Side-chain replacements in a nanobody against a Sel1 repeat protein

Target, a Sel1 repeat protein from Bacteroidota: MRKNKNFEKHKLYWLAFDHLKKSAYSGNPEGQYDYAQQFDSISFLGVNNPLYNPKKCIYWYTKSATGGYAEAYNNLADFYERGEGIRQDLKMSYELYKRGAELGSIRAKSNLEIFEKDINQGKYRL

Starting nanobody, numbered sequentially along the chain: QVQLVESGGGPVEAGGSLRLSCAASGRQKPQRYMAWFRQAPGKEREFLSVLNLKDGSTSIADSVKGRFTMSRDPAKITVYLQMNGLKPEDTAVYYCAASKIVLPFPPLDEEDYGDWGQGTQVTVSS

Computed backbone of the complex, before any changes:
């Protein structure tokens, strides 16, 4: 019973993954964002993501952001802030958070406020 | 890391109502779903409701359909569980959870969720 349920769920995941890949390569900014998330450091079915790849995240979040998808700016800014998969660049991170917030990302707005607090407290210099 | 904090639990008389809140704080990573689960004494954790943060759509477990309603604050990363017509069997610790899983339908199993709150106690007296 549980084996059949897990098999069907796993099959649905890979069908969705294939769909996201096709959407991303067709140039759909939302699809590029969703595809990038498949490589991000997040839990997947209760385990660490075995597909974690920060360079793929950066690549596809960048394409998504260029296409105007607001949440992609937030996620890309986080990679530049941490220097994960790319050299740390706090000025770039700050501009990306600002752009995501301007485009309506609630997450980017929240993270921008934290970032500005870190500047005011002397943790970051731009 | 996102931190999930539940609030709004407490004692309530049978037939009464409570509204639980779950706020996401800290560095905001892209979560797609937020869900409510509960665990009664001596029981396994039970799925109650899930909300898709992308479009605001919700699903509710049959056991509480018509009595419980999940919603969100669109200006914050905060979700709510409105609980009406409470019964002694609703006594449990209520948990908020978050997931990035992208599926054709919302994740219903606790294994699909990677971030969890500490829980809030709801005690329904007769």
């Amino acid at each position: 019973m549980r084996k059949n349920k897990n098999f069907e769920k796993h099959k649905l995941y890979w069908l969705a993954f294939d769909h996201l890949k096709k959407s991303a390569y067709s140039g759909n900014p939302e699809g590029q964002y969703d595809y990038a998330q498949q490589f991000d450091s997040i839990s997947f079915l209760g385990v660490n993501n075995p597909l974690y790849n920060p360079k793929k995240c950066i690549y596809w979040y960048t394409k998504s952001a260029t296409g105007g998808y607001a949440e992609a700016y937030n996620n890309l800014a986080d990679f530049y802030e941490r220097g994960e998969g790319i050299r740390q660049d706090l000025k770039m991170s700050y501009e990306l958070y600002k752009r995501g917030a301007e485009l309506g990302s609630i997450r980017a707005k929240s993270n921008l406020e934290i970032f500005e607090k870190d500047i005011n407290q002397g943790k970051y210099r731009l | 890391q996102v931190q999930l904090v539940e609030s709004g639990g407490g004692p309530v008389e049978a037939g009464g109502s409570l509204r639980l809140s779950c706020a996401a704080s800290g560095r905001q990573k892209p979560q797609r779903y937020m869900a409510w689960f509960r665990q009664a004494p001596g029981k396994e954790r039970e799925f109650l409701s899930v909300l898709n943060l992308k479009d605001g759509s919700t699903s509710i477990a049959d056991s509480v359909k018509g009595r419980f309603t999940m919603s969100r604050d669109p200006a914050k990363i905060t979700v709510y569980l409105q609980m009406n017509g409470l019964k002694p069997e609703d006594t449990a610790v209520y948990y908020c959870a978050a997931s990035k899983i992208v599926l054709p339908f919302p994740p219903l199993d606790e294994e699909d969720y990677g971030d969890w709150g500490q829980g809030t106690q709801v005690t329904v007296s007769s």

All structures and binding effects described here were predicted by computation rather than measured.

1. Relative to the starting sequence, R27F in CDR1 was predicted to disfavor complex formation. The binder's Arg27 had formed salt bridges with target Glu81 and Asp118 and rested against Ile114, all in helices. The new design could not be placed reliably on the target, plausibly because an uncharged ring cannot pair with carboxylates.

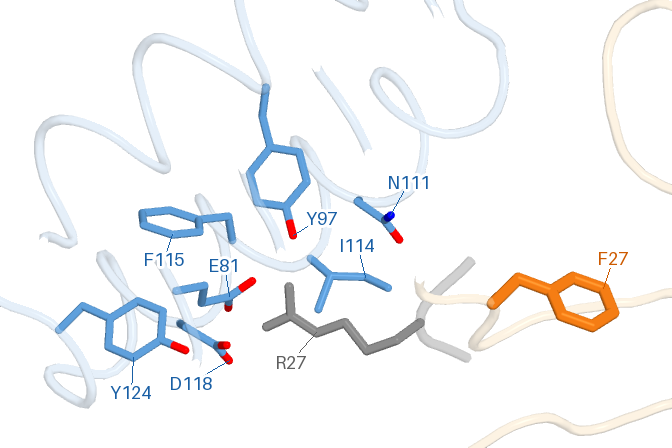
R27F overlaid on the earlier pose near target Glu81, Ile114 and Asp118, with the old side chain gray, the new one orange and target residues blue. Only one of the repeated predictions is pictured each time, with dashes for its possible hydrogen bonds; a bond that most other predictions lack is treated as absent in the text.

2. D109Q in CDR3 probably left the predicted binding just as tight. The binder's Asp109 had paired with target Lys5 and Lys9, whereas the neutral glutamine only grazed Lys9. These salt bridges apparently contributed little, as is common where water competes for charged groups. The parent sequence was kept.

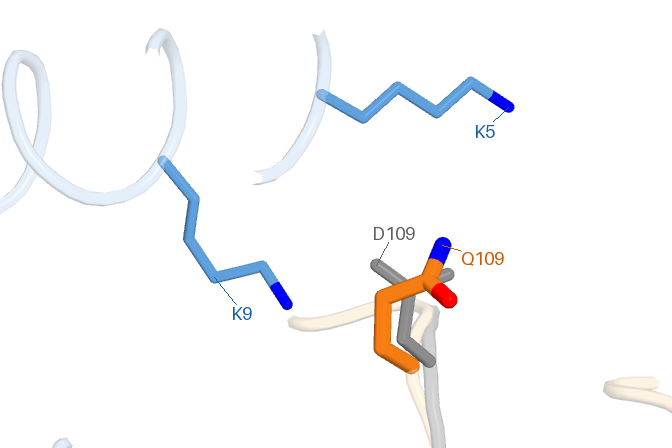
D109Q beside target Lys5 and Lys9.

3. The E111Y design, altered in CDR3, was predicted to bind about as well as the parent sequence. A salt bridge to target Arg2 gave way to tyrosine packing against Leu45 in a target loop, and binder Val102 gained contact with target Gln37. The gains may have offset the loss, and the replacement was not retained.

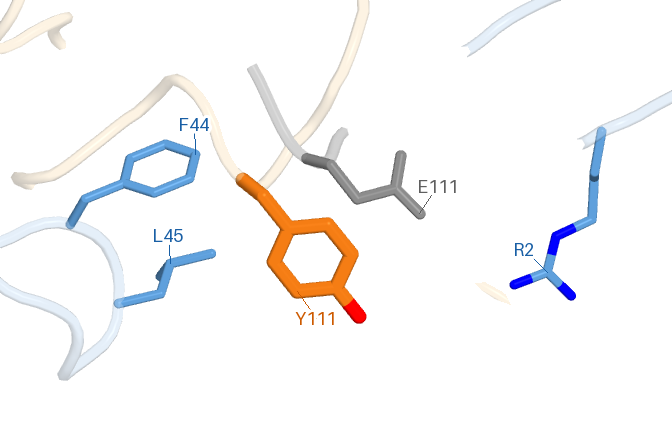
E111Y with target Arg2, Phe44 and Leu45.

4. Taken alone, D109Y gave a design expected to bind about as tightly as the parent sequence, which remained in place. The tyrosine lay against target Lys5 instead of pairing with Lys5 and Lys9, and binder Val102 again met target Gln37. Like glutamine, it suggested that position 109 did not need a negative charge.

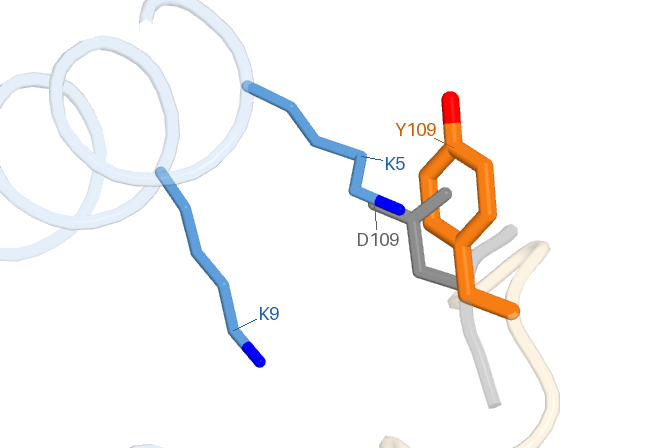
D109Y beside target Lys5 and Lys9.

5. The binder with P104R and D112E, both in CDR3, was predicted to bind less avidly than the parent sequence. Its Pro104 had lightly touched target Ala16, and its Asp112 had paired with target Lys9. No dependable pose emerged. Losing proline's backbone constraint or lengthening the acidic side chain might have been responsible, but the effects could not be separated.

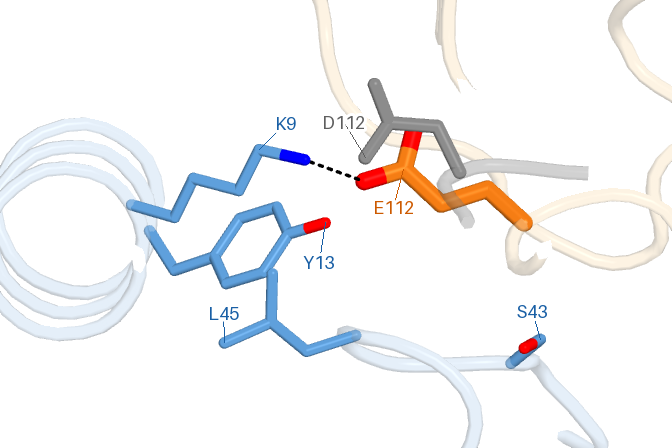
D112E with target Lys9, Tyr13, Ser43 and Leu45.

6. Relative to the parent sequence, G114S in CDR3 appeared in the predictions to favor complex formation. Serine, like glycine, only brushed target Ser43, although binder Pro104 now packed against target Leu12. The local contacts did not explain the gain; a side chain may have restrained a backbone that glycine left flexible. This design became the parent sequence.

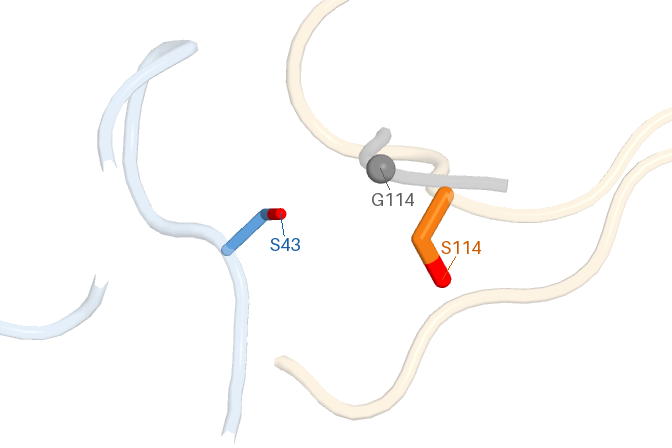
G114S beside target Ser43.

7. S114N probably left the modelled binding just as tight. Asparagine made the same glancing contact with target Ser43, and binder Pro104 lost its packing against target Leu12 at no evident cost. Either small polar residue thus seemed to serve, consistent with an effect on the backbone. Serine was kept.

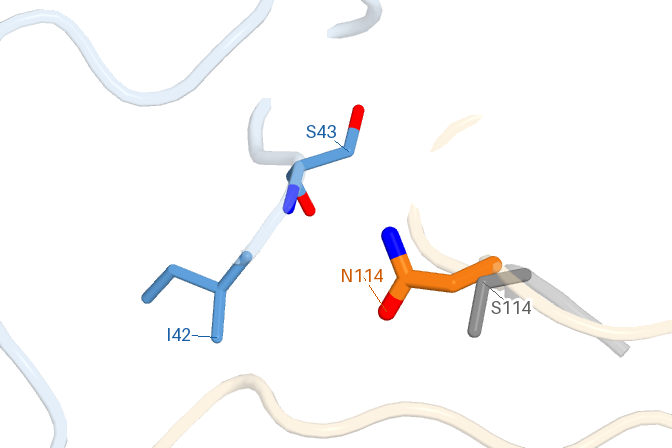
S114N beside target Ile42 and Ser43.

8. The I101L design, altered in CDR3, was computed to bind about as well as the parent sequence. The binder's isoleucine had packed against Ser43 and Phe44 in a target loop, and leucine kept only the Phe44 contact. The two similarly hydrophobic isomers appeared interchangeable in this setting, and the parent sequence stood.

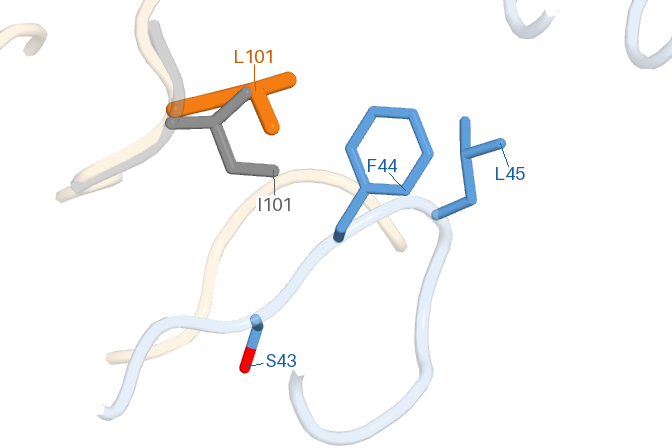
I101L with target Ser43, Phe44 and Leu45.

9. Taken together, G26D and R27I in CDR1 gave a design expected to bind far less tightly than the parent sequence. Binder Gly26 had skimmed target Asn111 and Ile114, while Arg27 had bridged to target Glu81 and Asp118. The resulting pose was uncertain. Removing a positive charge and adding a negative one near these acids plausibly hurt, though neither replacement was tested alone.

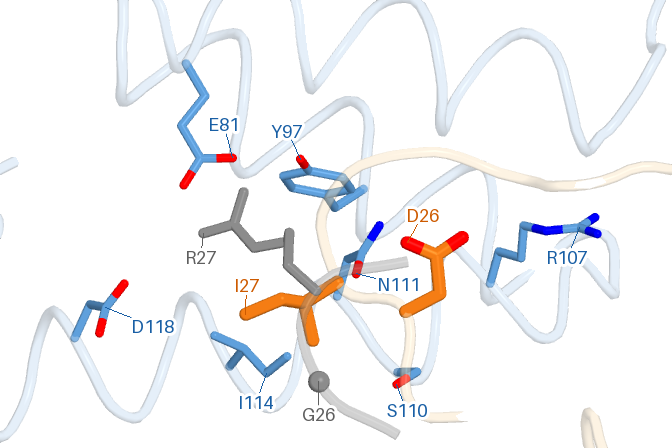
G26D and R27I overlaid on the earlier pose near target Glu81, Asn111, Ile114 and Asp118.

10. The binder with I101T was predicted to bind about as avidly as the parent sequence. The smaller, more polar threonine gave up packing against target Ser43 and Phe44, merely grazing them and Ile42. Binder Val102 gained contact with target Ile42, perhaps in compensation, while binder Pro104 lost target Leu12. The replacement was not carried forward.

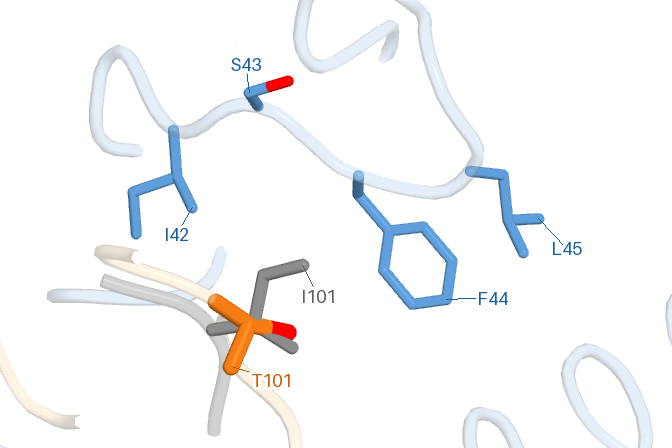
I101T with target Ile42, Ser43 and Phe44.

11. Relative to the parent sequence, R27N was predicted to disfavor complex formation strongly. The design had no well-defined pose. Asparagine can donate hydrogen bonds but is short and neutral, so polarity alone seemed a poor substitute for arginine's salt bridges with target Glu81 and Asp118.

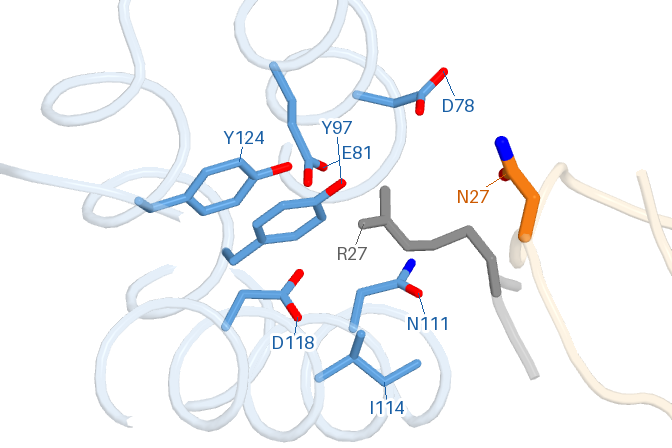
R27N near target Glu81, Tyr97 and Asp118.

12. R32F in CDR1 with D112N in CDR3 probably weakened the predicted binding. Binder Arg32 had made a salt bridge with target Asp34 and a hydrogen bond with Gln37, and binder Asp112 had paired with target Lys9. The design could not be positioned with confidence. Both replacements removed a complementary charge, so either or both could have caused the decline.

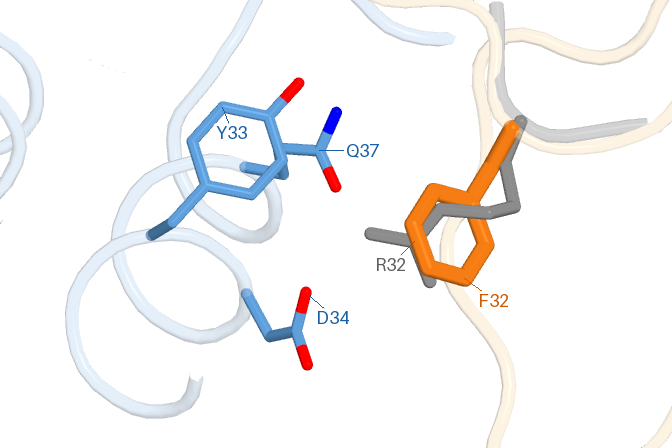
R32F near target Tyr33, Asp34 and Gln37.

13. The P30L design, altered in CDR1, was predicted to bind far better than the parent sequence and replaced it. Proline had rested against target Asn75, whereas leucine reached the target loop at Asp40, Ser41 and Ile42. Binder Lys29 gained packing against target Asn75 and Asp78, and binder Lys100 formed a main-chain hydrogen bond with target Ser43, although binder Ile101 lost target Phe44. A longer nonpolar side chain on a freer backbone may have let both binder loops settle more closely.

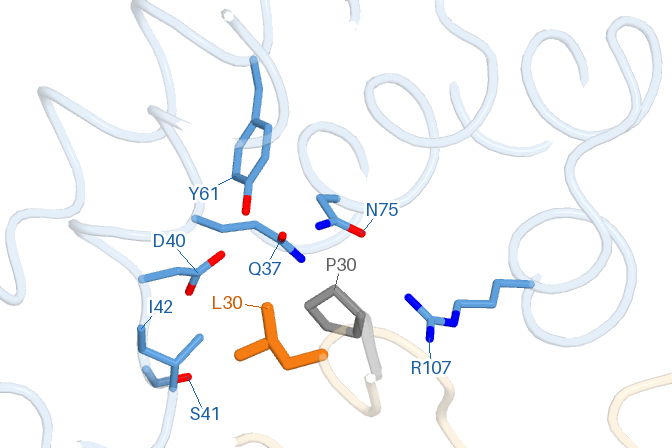
P30L with target Asp40, Ser41, Ile42 and Asn75.

14. Taken alone, R27S gave a design expected to bind far less tightly than the parent sequence. There, binder Arg27 had paired with target Glu81 and hydrogen-bonded to Tyr97. With serine, no reliable pose was found. Aromatic, aliphatic and polar substitutes had now all fared poorly, pointing to a need for length and positive charge.

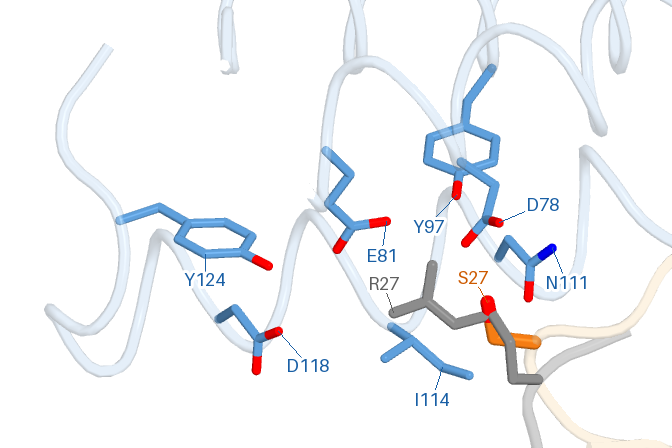
R27S near target Glu81, Tyr97 and Asp118.

15. The binder with P104I was predicted to bind far less avidly than the parent sequence. Isoleucine packed against target Ala16 just as proline had, but binder Lys100 lost its main-chain hydrogen bond to target Ser43, and binder Ile101 lost its packing there. Proline may therefore have mattered for shaping CDR3, a reading also compatible with the design containing P104R.

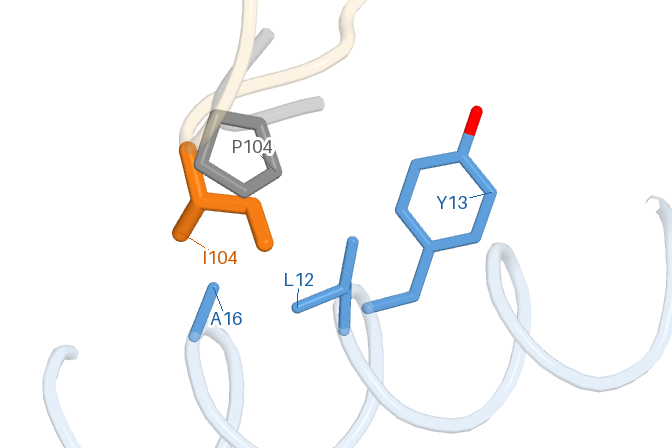
P104I with target Leu12, Tyr13 and Ala16.

16. Relative to the parent sequence, S99Q with I101L in CDR3 was predicted to favor complex formation, and both were retained. Binder Ser99 had made no persistent contact, while glutamine brushed target Ile42, Ser43 and Phe44. Leucine packed against target Gln37, Ile42 and Phe44, where isoleucine had met Ser43. The pose shifted: binder Leu30 left target Asp40 for Tyr33 and Glu71, and binder Arg27 gained packing against target Asn111. Binder Lys29 lost its salt bridge to target Asp40 and its backbone hydrogen bond to Arg107. I101L alone had made little difference, but in an earlier parent sequence, so neither replacement could be credited separately.

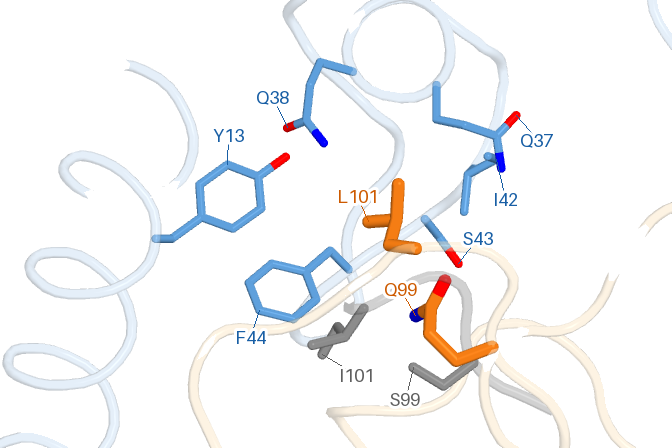
S99Q and I101L near target Gln37, Ile42, Ser43 and Phe44, with the old binder overlaid on the new pose.

The best design carried P30L, S99Q, I101L and G114S. It had a confidently modelled interface and was predicted to bind far better than the starting nanobody.

Final sequence: QVQLVESGGGPVEAGGSLRLSCAASGRQKLQRYMAWFRQAPGKEREFLSVLNLKDGSTSIADSVKGRFTMSRDPAKITVYLQMNGLKPEDTAVYYCAAQKLVLPFPPLDEEDYSDWGQGTQVTVSS

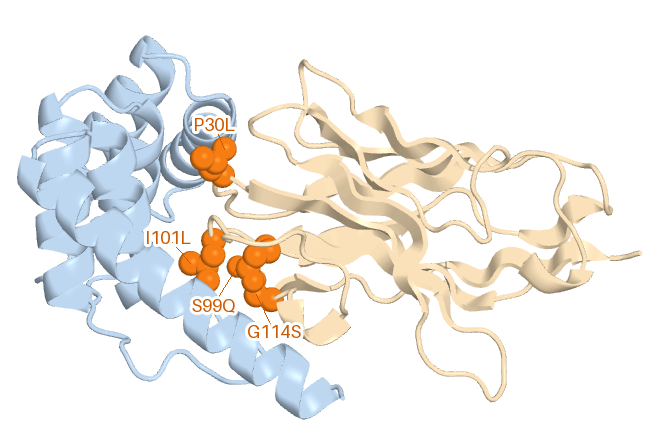
The final complex, with the target pale blue, the binder pale orange and side chains differing from the start as orange spheres.

Overall, the predictions favored positive charge toward the target's acidic helical surface. The clearest case was binder Arg27, which paired with target Glu81 and Asp118 in the final model. Binder Lys29 paired with target Asp78, Arg32 with Glu30 and Asp34, and Lys54 with Glu30, although none of these was tested alone.

The predictions also favored leucine over proline at binder position 30, proline at 104 beside target Leu12 and Ala16, and a small polar residue over glycine at 114. Binder Gln99 and Leu101 were favored as a pair, with Leu101, Leu103 and Phe105 gathering around target Phe44. Binder positions 109 and 111 tolerated neutral side chains. The changes to avoid, on these predictions, were removing the charge at 27, replacing Pro104 and, less certainly, altering Arg32 or Asp112.